Antibody replacements against a bacterial DUF3168 domain-containing protein

The site on this bacterial DUF3168 domain-containing protein posed a mixed chemical problem. Its helices carried many acidic side chains beside hydrophobic ones, and an adjoining loop offered exposed backbone, so an antibody Fv had to accommodate charge, nonpolar surface and hydrogen bonding together. All structures and effects on binding described here were computed, not measured.

Target sequence: MEEWENTLKEIFNEIDDYLEDMYGGLYPLHPSRSSRGATANKSYDGLFDVGASFSAGYGSQYGRGWIFDIHIATLTQVSSDIRDKIYDDAVRILQALLSEHYPDRNIRVEKDGSVFKIFGDLKILYKKPD

Starting antibody: VH: QVQLQQSGPGLVKPSGTLSLTCAVSGASIKKYRPLSWVRQSPGRGLEWIGGILTISLSDYSPSLKSRVTMSVDQPKNQFSLHLTSVTAADTAVYYCARRYRGLDYWGQGTLVTVSS VL: DIQLTQSPSSLSVSVGDRVTITCRASQAIYKNFAWYQQKPGKAPKLLLYAHKKLASGVPSRFSGSGSGTDFTLTISSLQPEDFATYYCQHSDLYRFFGGGTKVEIK

Predicted starting complex, target first:
């Protein structure tokens, strides 16, 4: 559990760095948002907040997993075309980094309705042997 | 201060392989921002060849994708370009460049001539 | 593929002139659009990113504007060091460059 969450945070930090480098200049920051690098946590500064939340999967075709989300911290309306491009880049990076960290597992990232979901062979990652 | 230093042969025979290396100093290539190769010729101007998104994930220009590969040598802190089956049309100045909201740092450039 | 057409291909201008360079995309593009300056024998230098934001150390006489298919670079009062070739690029999605605009002394 703790190791999976730490690995996800490392992956999300790398995705955040990519998105900030690539797209961080497209929109003004929300007035309450700190400049990139101003905090110890990349999800709290800059234009992007990259994260995931656990889902028990009820009502989902993919079941139990993690909902991958990117919040763009701006008051400007972000068009669906730009949002789709940002997610496409991030999902490709996410899949590549998951495969690098877990080469022996079938972990997938797929669109599930309006969200992207991380699912598959995650069972052992949640529960450490004692 | 991050710097990009290019190396590689300036003369390549037709049908051979163009191979160039970009050494990154001042930062770890694993944590460094996305890197690209760009070339420039009188006939075609500036042309993006490809780049890395991560040390293990690359994008290539569709027109060159069948002939180009890029790799990262993490221990040596190096980013390399390989372009196969070269012709005179591949004669150009080749640049590696860092992407941070644009291509904001460039290597010094390497003129590669493809000649019989 | 998106093609970028710069116009004019060259300009003959004097110090102090207002200079406008246009880049037209073959279809509407995102705002992650860059402008570069290049002097002979040197690598290009980033001037603007996100179509209108100044890169570090770039003087405020440079400005960018545009949306959809048409983007412009403006130099409000040309200085002697501004004689160079200028390139546009859609730098995030398609990564194509314009053909360049050479700004020369009259």

Residues were numbered sequentially along each chain, not by an antibody convention. Each candidate was compared with the parent sequence, the best design up to that point.

The first candidate was heavy-chain S58Q/R101Q. S58 had grazed target R92, and R101 had made a backbone-to-backbone hydrogen bond with target D21. It ranked worse. No reliable pose emerged, leaving the cause unclear.

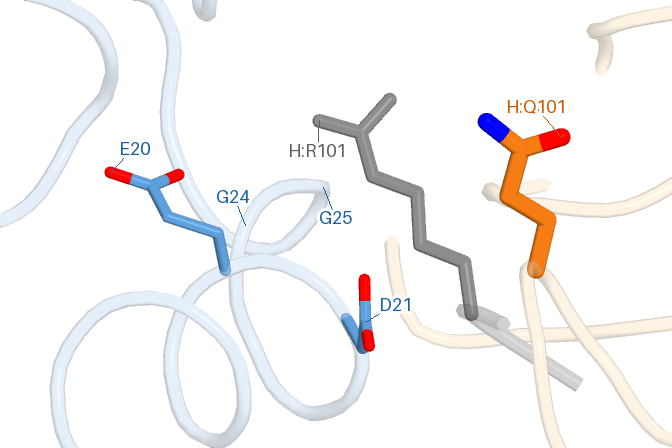
Heavy-chain R101Q near target E20, D21, G24 and G25, with the old side chain gray, the new one orange and target residues blue. The close-ups each come from a single predicted structure, whose polar contacts are dashed; only those that persist from model to model count as bonds in the text.

Heavy-chain S56R was paired with light-chain N32S. S56 had brushed target A96 and E100, while N32 had rested on target L26. The ranking hardly moved. In a shifted pose, R56 formed salt bridges with target E14 and E100, and S32 hydrogen-bonded to the target G25 backbone. Losses elsewhere, including heavy-chain L57 against target A96, may have offset these gains.

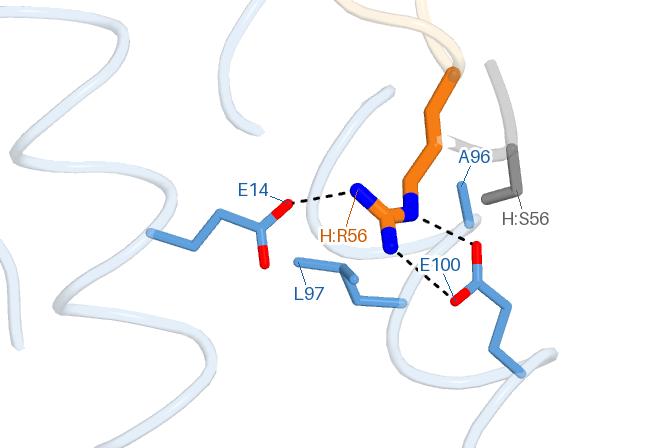
Heavy-chain S56R with target E14, A96, L97 and E100.

Heavy-chain L57M came with light-chain S91T. L57 in CDR-H2 had lain against target R92, I93 and A96, and S91 had lacked a stable contact. The pair ranked far worse and could not be placed reliably. Branched leucine may have fitted that helical surface better than flexible methionine, but either replacement could have been responsible.

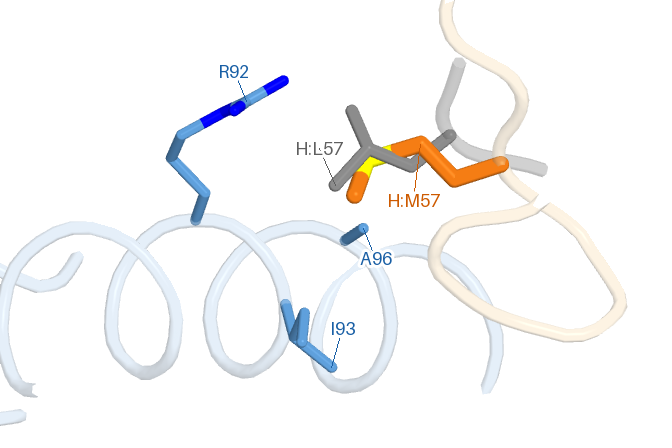
Heavy-chain L57M with target R92, I93 and A96.

Light-chain L93G removed a CDR-L3 side chain that had leaned on target K85. This candidate ranked better and became the parent sequence. G93 held no persistent contact, but the pose shifted. Heavy-chain T54 reached target L97 and hydrogen-bonded to target E100, while heavy-chain R33 traded its salt bridge from target D21 to D17. Losing bulk, or gaining backbone freedom, probably let the antibody settle differently.

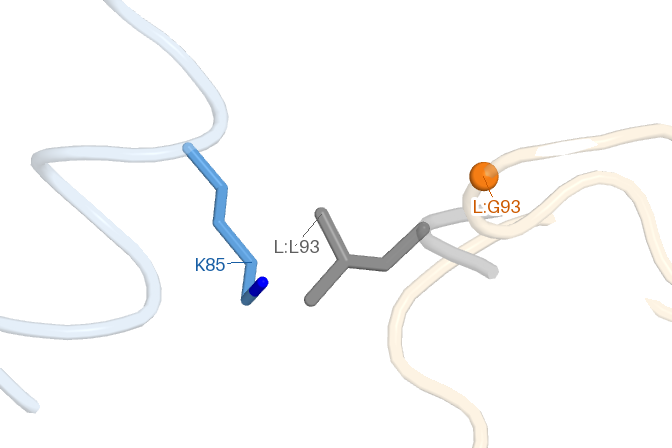
Light-chain L93G with target K85.

Next came light-chain K31R/D92N. K31 in CDR-L1 had touched target M22 and Y23 and formed a salt bridge with target D89, while D92 had no regular partner in this pose. The pair ranked better and was carried forward. The pose moved again, with R31 hydrogen-bonding to the backbone of target G24 and Y27, and N92 to that of target G25. Guanidinium and amide groups both suit exposed backbone, and removing a negative charge may have helped near an acidic surface. Their contributions were not separated.

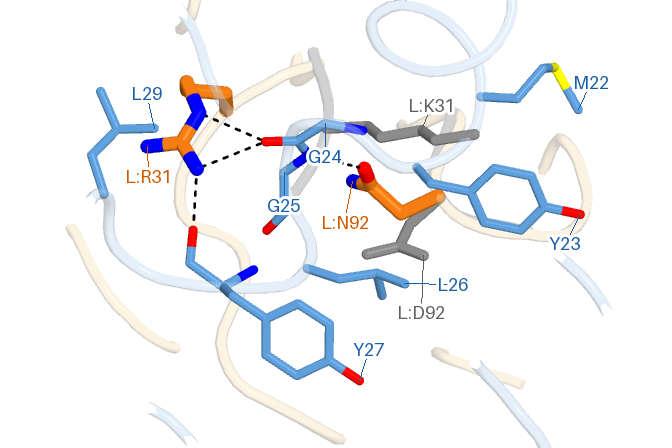
Light-chain K31R/D92N with target M22 through Y27 and L29, the old binder laid onto the new pose.

Heavy-chain Y32H/P34V altered CDR-H1, where Y32 had no consistent contact and P34 had only skimmed target D21. It ranked about level with the parent sequence. H32 and V34 remained similarly peripheral, which may explain the tolerance.

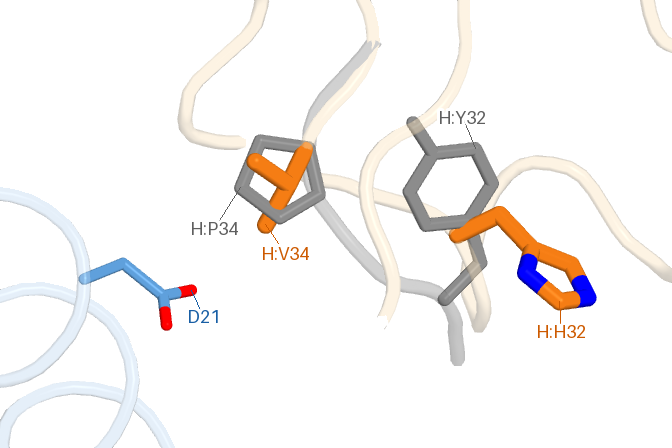
Heavy-chain Y32H/P34V with target D21.

Heavy-chain R99K changed a CDR-H3 arginine that had lain against target D21 in a salt bridge. Alone, this replacement ranked worse. Lysine kept the bridge but sat near the like charge of target R36, and light-chain S91 lost a hydrogen bond to the target D21 backbone. Positive charge alone seemed insufficient, and arginine's reach and shape may have mattered.

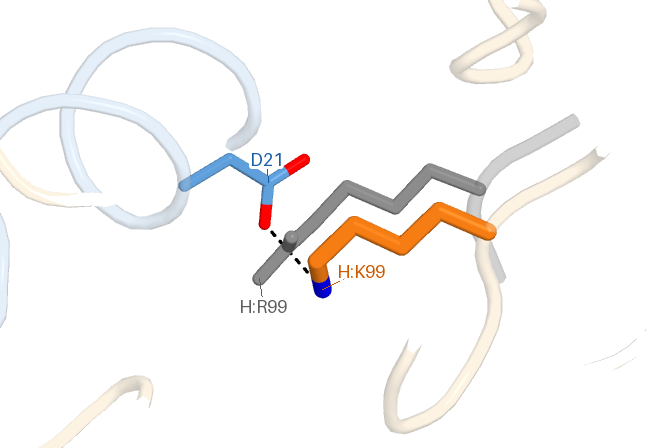
Heavy-chain R99K with target D21.

Heavy-chain Y32H/R99V combined a replacement at the loosely engaged Y32 with another at the arginine bridging to target D21. The result ranked worse. V99 still touched target D21 but could not pair with its charge, and heavy-chain T54 lost target L97 and E100. Since Y32H had been tolerated in another pair, the missing arginine was the likelier cause.

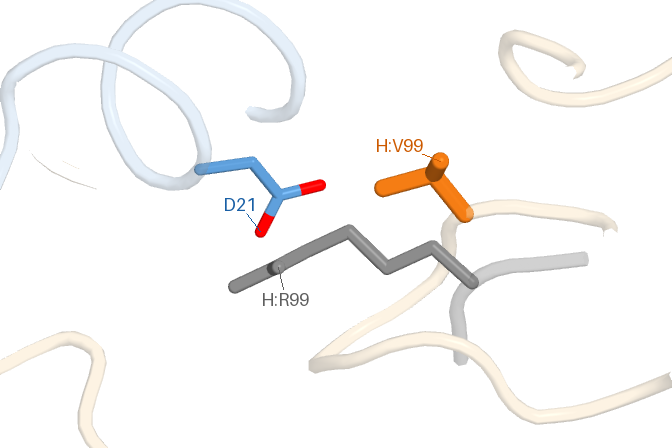
Heavy-chain R99V with target D21.

In heavy-chain R33Y/S56G, the original R33 had bridged to target D17 while lying near positive target R36 and K42, and S56 had hydrogen-bonded to target E100. This candidate ranked worse. Y33 found no lasting partner, G56 merely grazed target R92, and heavy-chain T54 and I55 lost target E100. Removing the serine hydroxyl may have loosened CDR-H2, though tyrosine could also have contributed.

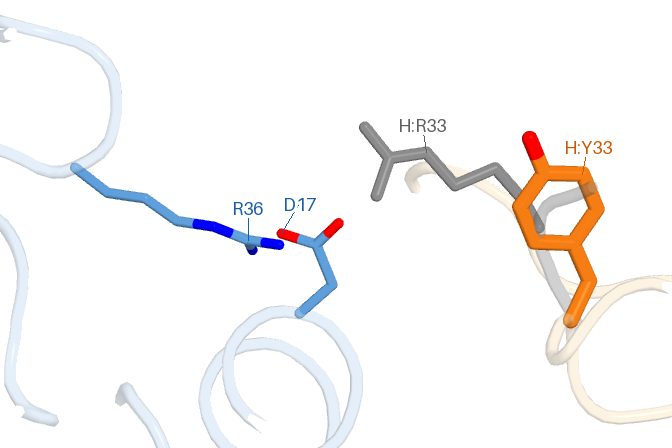
Heavy-chain R33Y with target D17 and R36.

Heavy-chain R33D/R99V replaced the arginines paired with target D17 and D21, respectively. It ranked far worse. Neither new residue engaged the target, the pose shifted, and heavy-chain T54 and I55 again left target E100. Losing both positive charges and adding a negative one probably suited the acidic helix poorly.

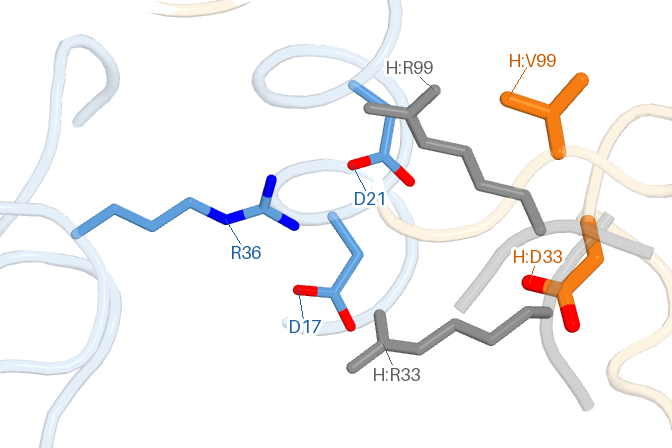
Heavy-chain R33D/R99V with target D17, D21 and R36.

Heavy-chain R33N was tried alone, at the position that had faced target D17 with target R36 and K42 nearby. The ranking was essentially unchanged, and the parent sequence stayed. N33 made no sustained contact, so the salt bridge appeared dispensable, perhaps because nearby positive charges had offset its benefit. Loss of R33 by itself was thus unlikely to explain the preceding two results.

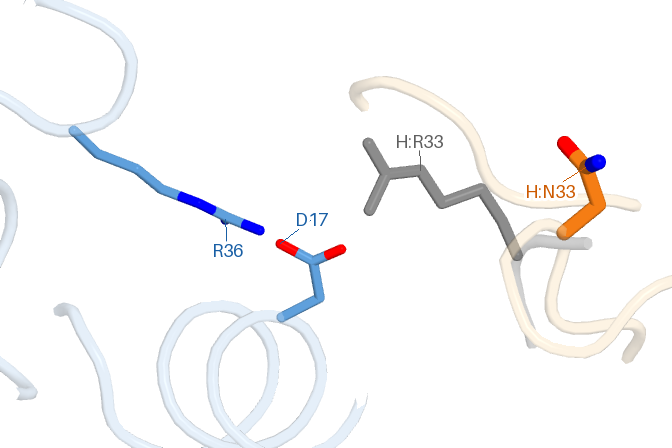
Heavy-chain R33N with target D17 and R36.

Light-chain R31H/G93S followed. R31 had hydrogen-bonded to the backbone of target G24 and Y27, and G93 had by then gained a backbone hydrogen bond with target M22. The pair ranked far worse. H31 kept the bond to target G24 but not Y27, the S93 backbone bonded to target D21 instead, and light-chain N32 and S91 lost their bonds to that residue's backbone. Histidine's shorter reach, a side chain at position 93, or both may have disturbed this network.

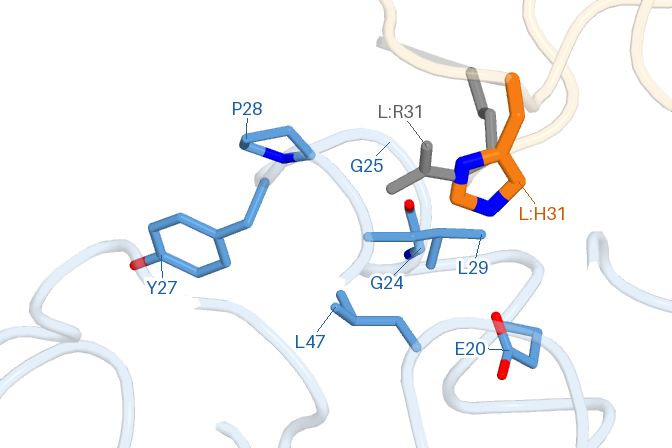
Light-chain R31H with target E20, G24, G25, Y27, P28, L29 and L47.

Heavy-chain K31R/Y100V changed a CDR-H1 and a CDR-H3 residue, neither in regular contact with the target. It ranked better and became the parent sequence. R31 just reached target E10 and E14, V100 stayed clear, and heavy-chain S56 gained a backbone hydrogen bond to target E100. Arginine may have complemented the glutamates, but these sparse contacts did not fully explain the gain.

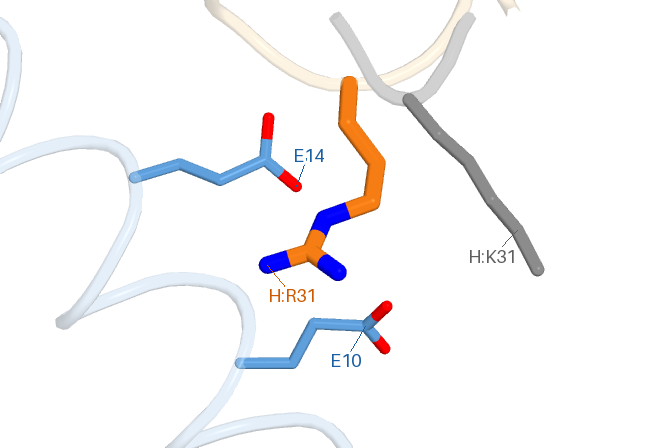
Heavy-chain K31R with target E10 and E14.

In light-chain N32G/A55Q, N32 had hydrogen-bonded to the target E20 backbone, while A55 had been uninvolved. This candidate ranked worse. Neither G32 nor Q55 maintained a contact, making the lost hydrogen bond the simplest explanation.

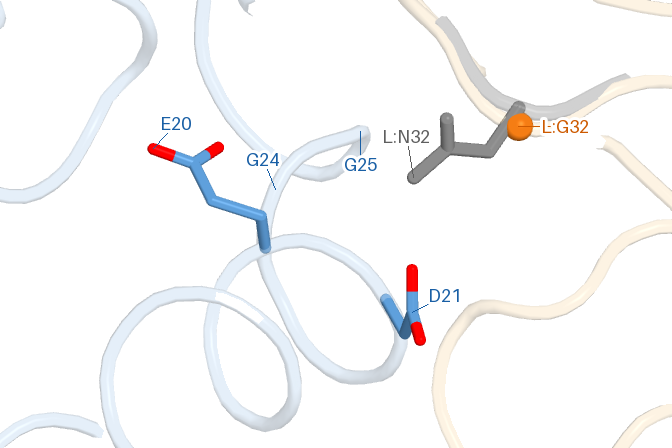
Light-chain N32G with target E20, D21, G24 and G25.

Heavy-chain S56N was combined with light-chain N32E. S56 had held target E100 through backbone and side chain, and N32 had bonded to the target E20 backbone. The combination ranked far worse. N56 disengaged, and heavy-chain T54 lost its bond to target E100. E32 gained a salt bridge with target R36 but lay near negative target D21. That repulsion and the lost hydrogen bonds probably outweighed the bridge.

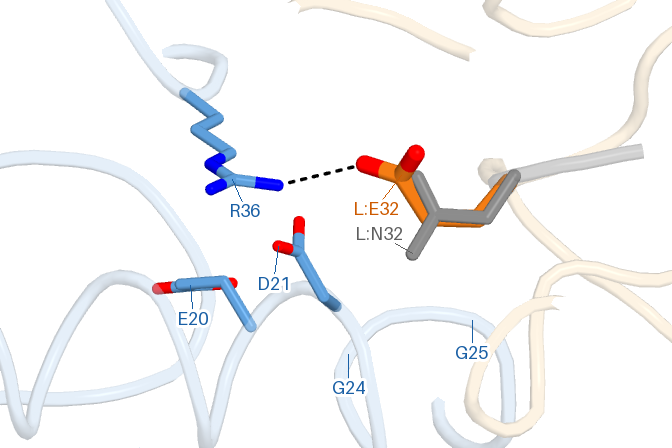
Light-chain N32E with target E20, D21, G24, G25 and R36.

Heavy-chain S56Y with light-chain Y30N changed the serine at target E100 and a tyrosine that had covered target G25 through P28, its backbone bonded to G25. It ranked far worse, with no trustworthy pose. Crowding at target E100 and loss of the ring against the loop were both plausible causes.

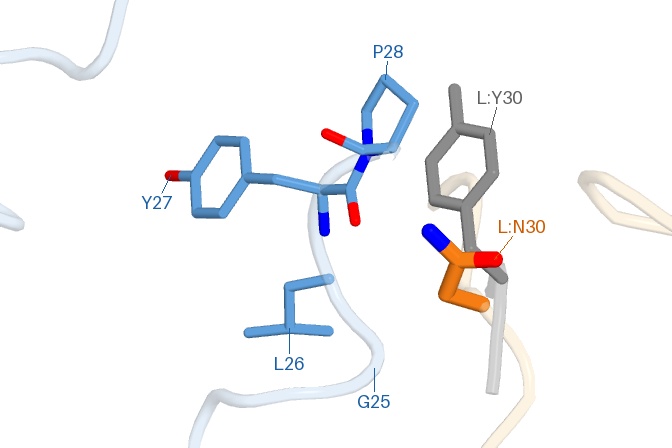
Light-chain Y30N with target G25, L26, Y27 and P28, the variant laid onto the earlier design's pose.

The best design overall carried heavy-chain K31R/Y100V and light-chain K31R/D92N/L93G. It ranked far better than the start, and its interface was predicted with confidence.

Final antibody: VH: QVQLQQSGPGLVKPSGTLSLTCAVSGASIKRYRPLSWVRQSPGRGLEWIGGILTISLSDYSPSLKSRVTMSVDQPKNQFSLHLTSVTAADTAVYYCARRVRGLDYWGQGTLVTVSS VL: DIQLTQSPSSLSVSVGDRVTITCRASQAIYRNFAWYQQKPGKAPKLLLYAHKKLASGVPSRFSGSGSGTDFTLTISSLQPEDFATYYCQHSNGYRFFGGGTKVEIK

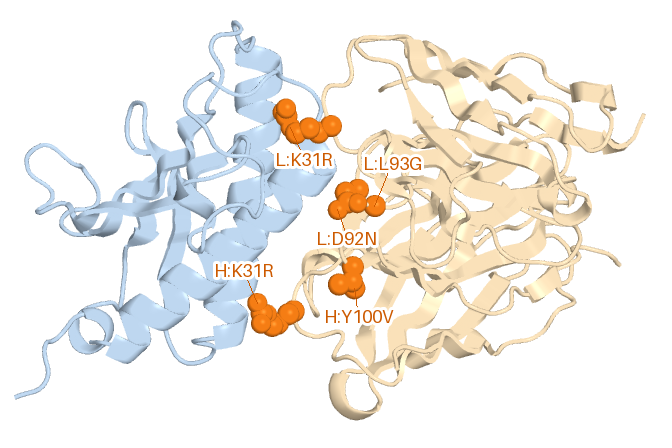
The whole final complex, with the target pale blue, the binder pale orange and side chains that differ from the start as orange spheres.

On the target helices, the predictions favored nonpolar heavy-chain L53 and L57 around target Y18, I93 and A96, and small hydroxyl side chains at heavy-chain 54 and 56 for target E100. Heavy-chain Y32, although replaceable earlier, lay along target E14, D17, Y18 and D21 in the final model. Arginine was preferred at heavy-chain 99, though it was not among that model's main contacts, while heavy-chain 33 tolerated neutral asparagine.

Around the target loop, the predictions favored an aromatic ring at light-chain 30, arginine at light-chain 31 to reach the backbone of target G24 and Y27, and neutral amides at light-chain 32 and 92 for target E20 and D21. Glycine suited light-chain 93, and light-chain R95 and F96 covered target M22. Much of this rested on paired replacements, but the predictions argued against acidic residues facing target D17 and D21, side chains at light-chain 93, and trading the hydrogen bonds at target E100 and the loop for an isolated salt bridge.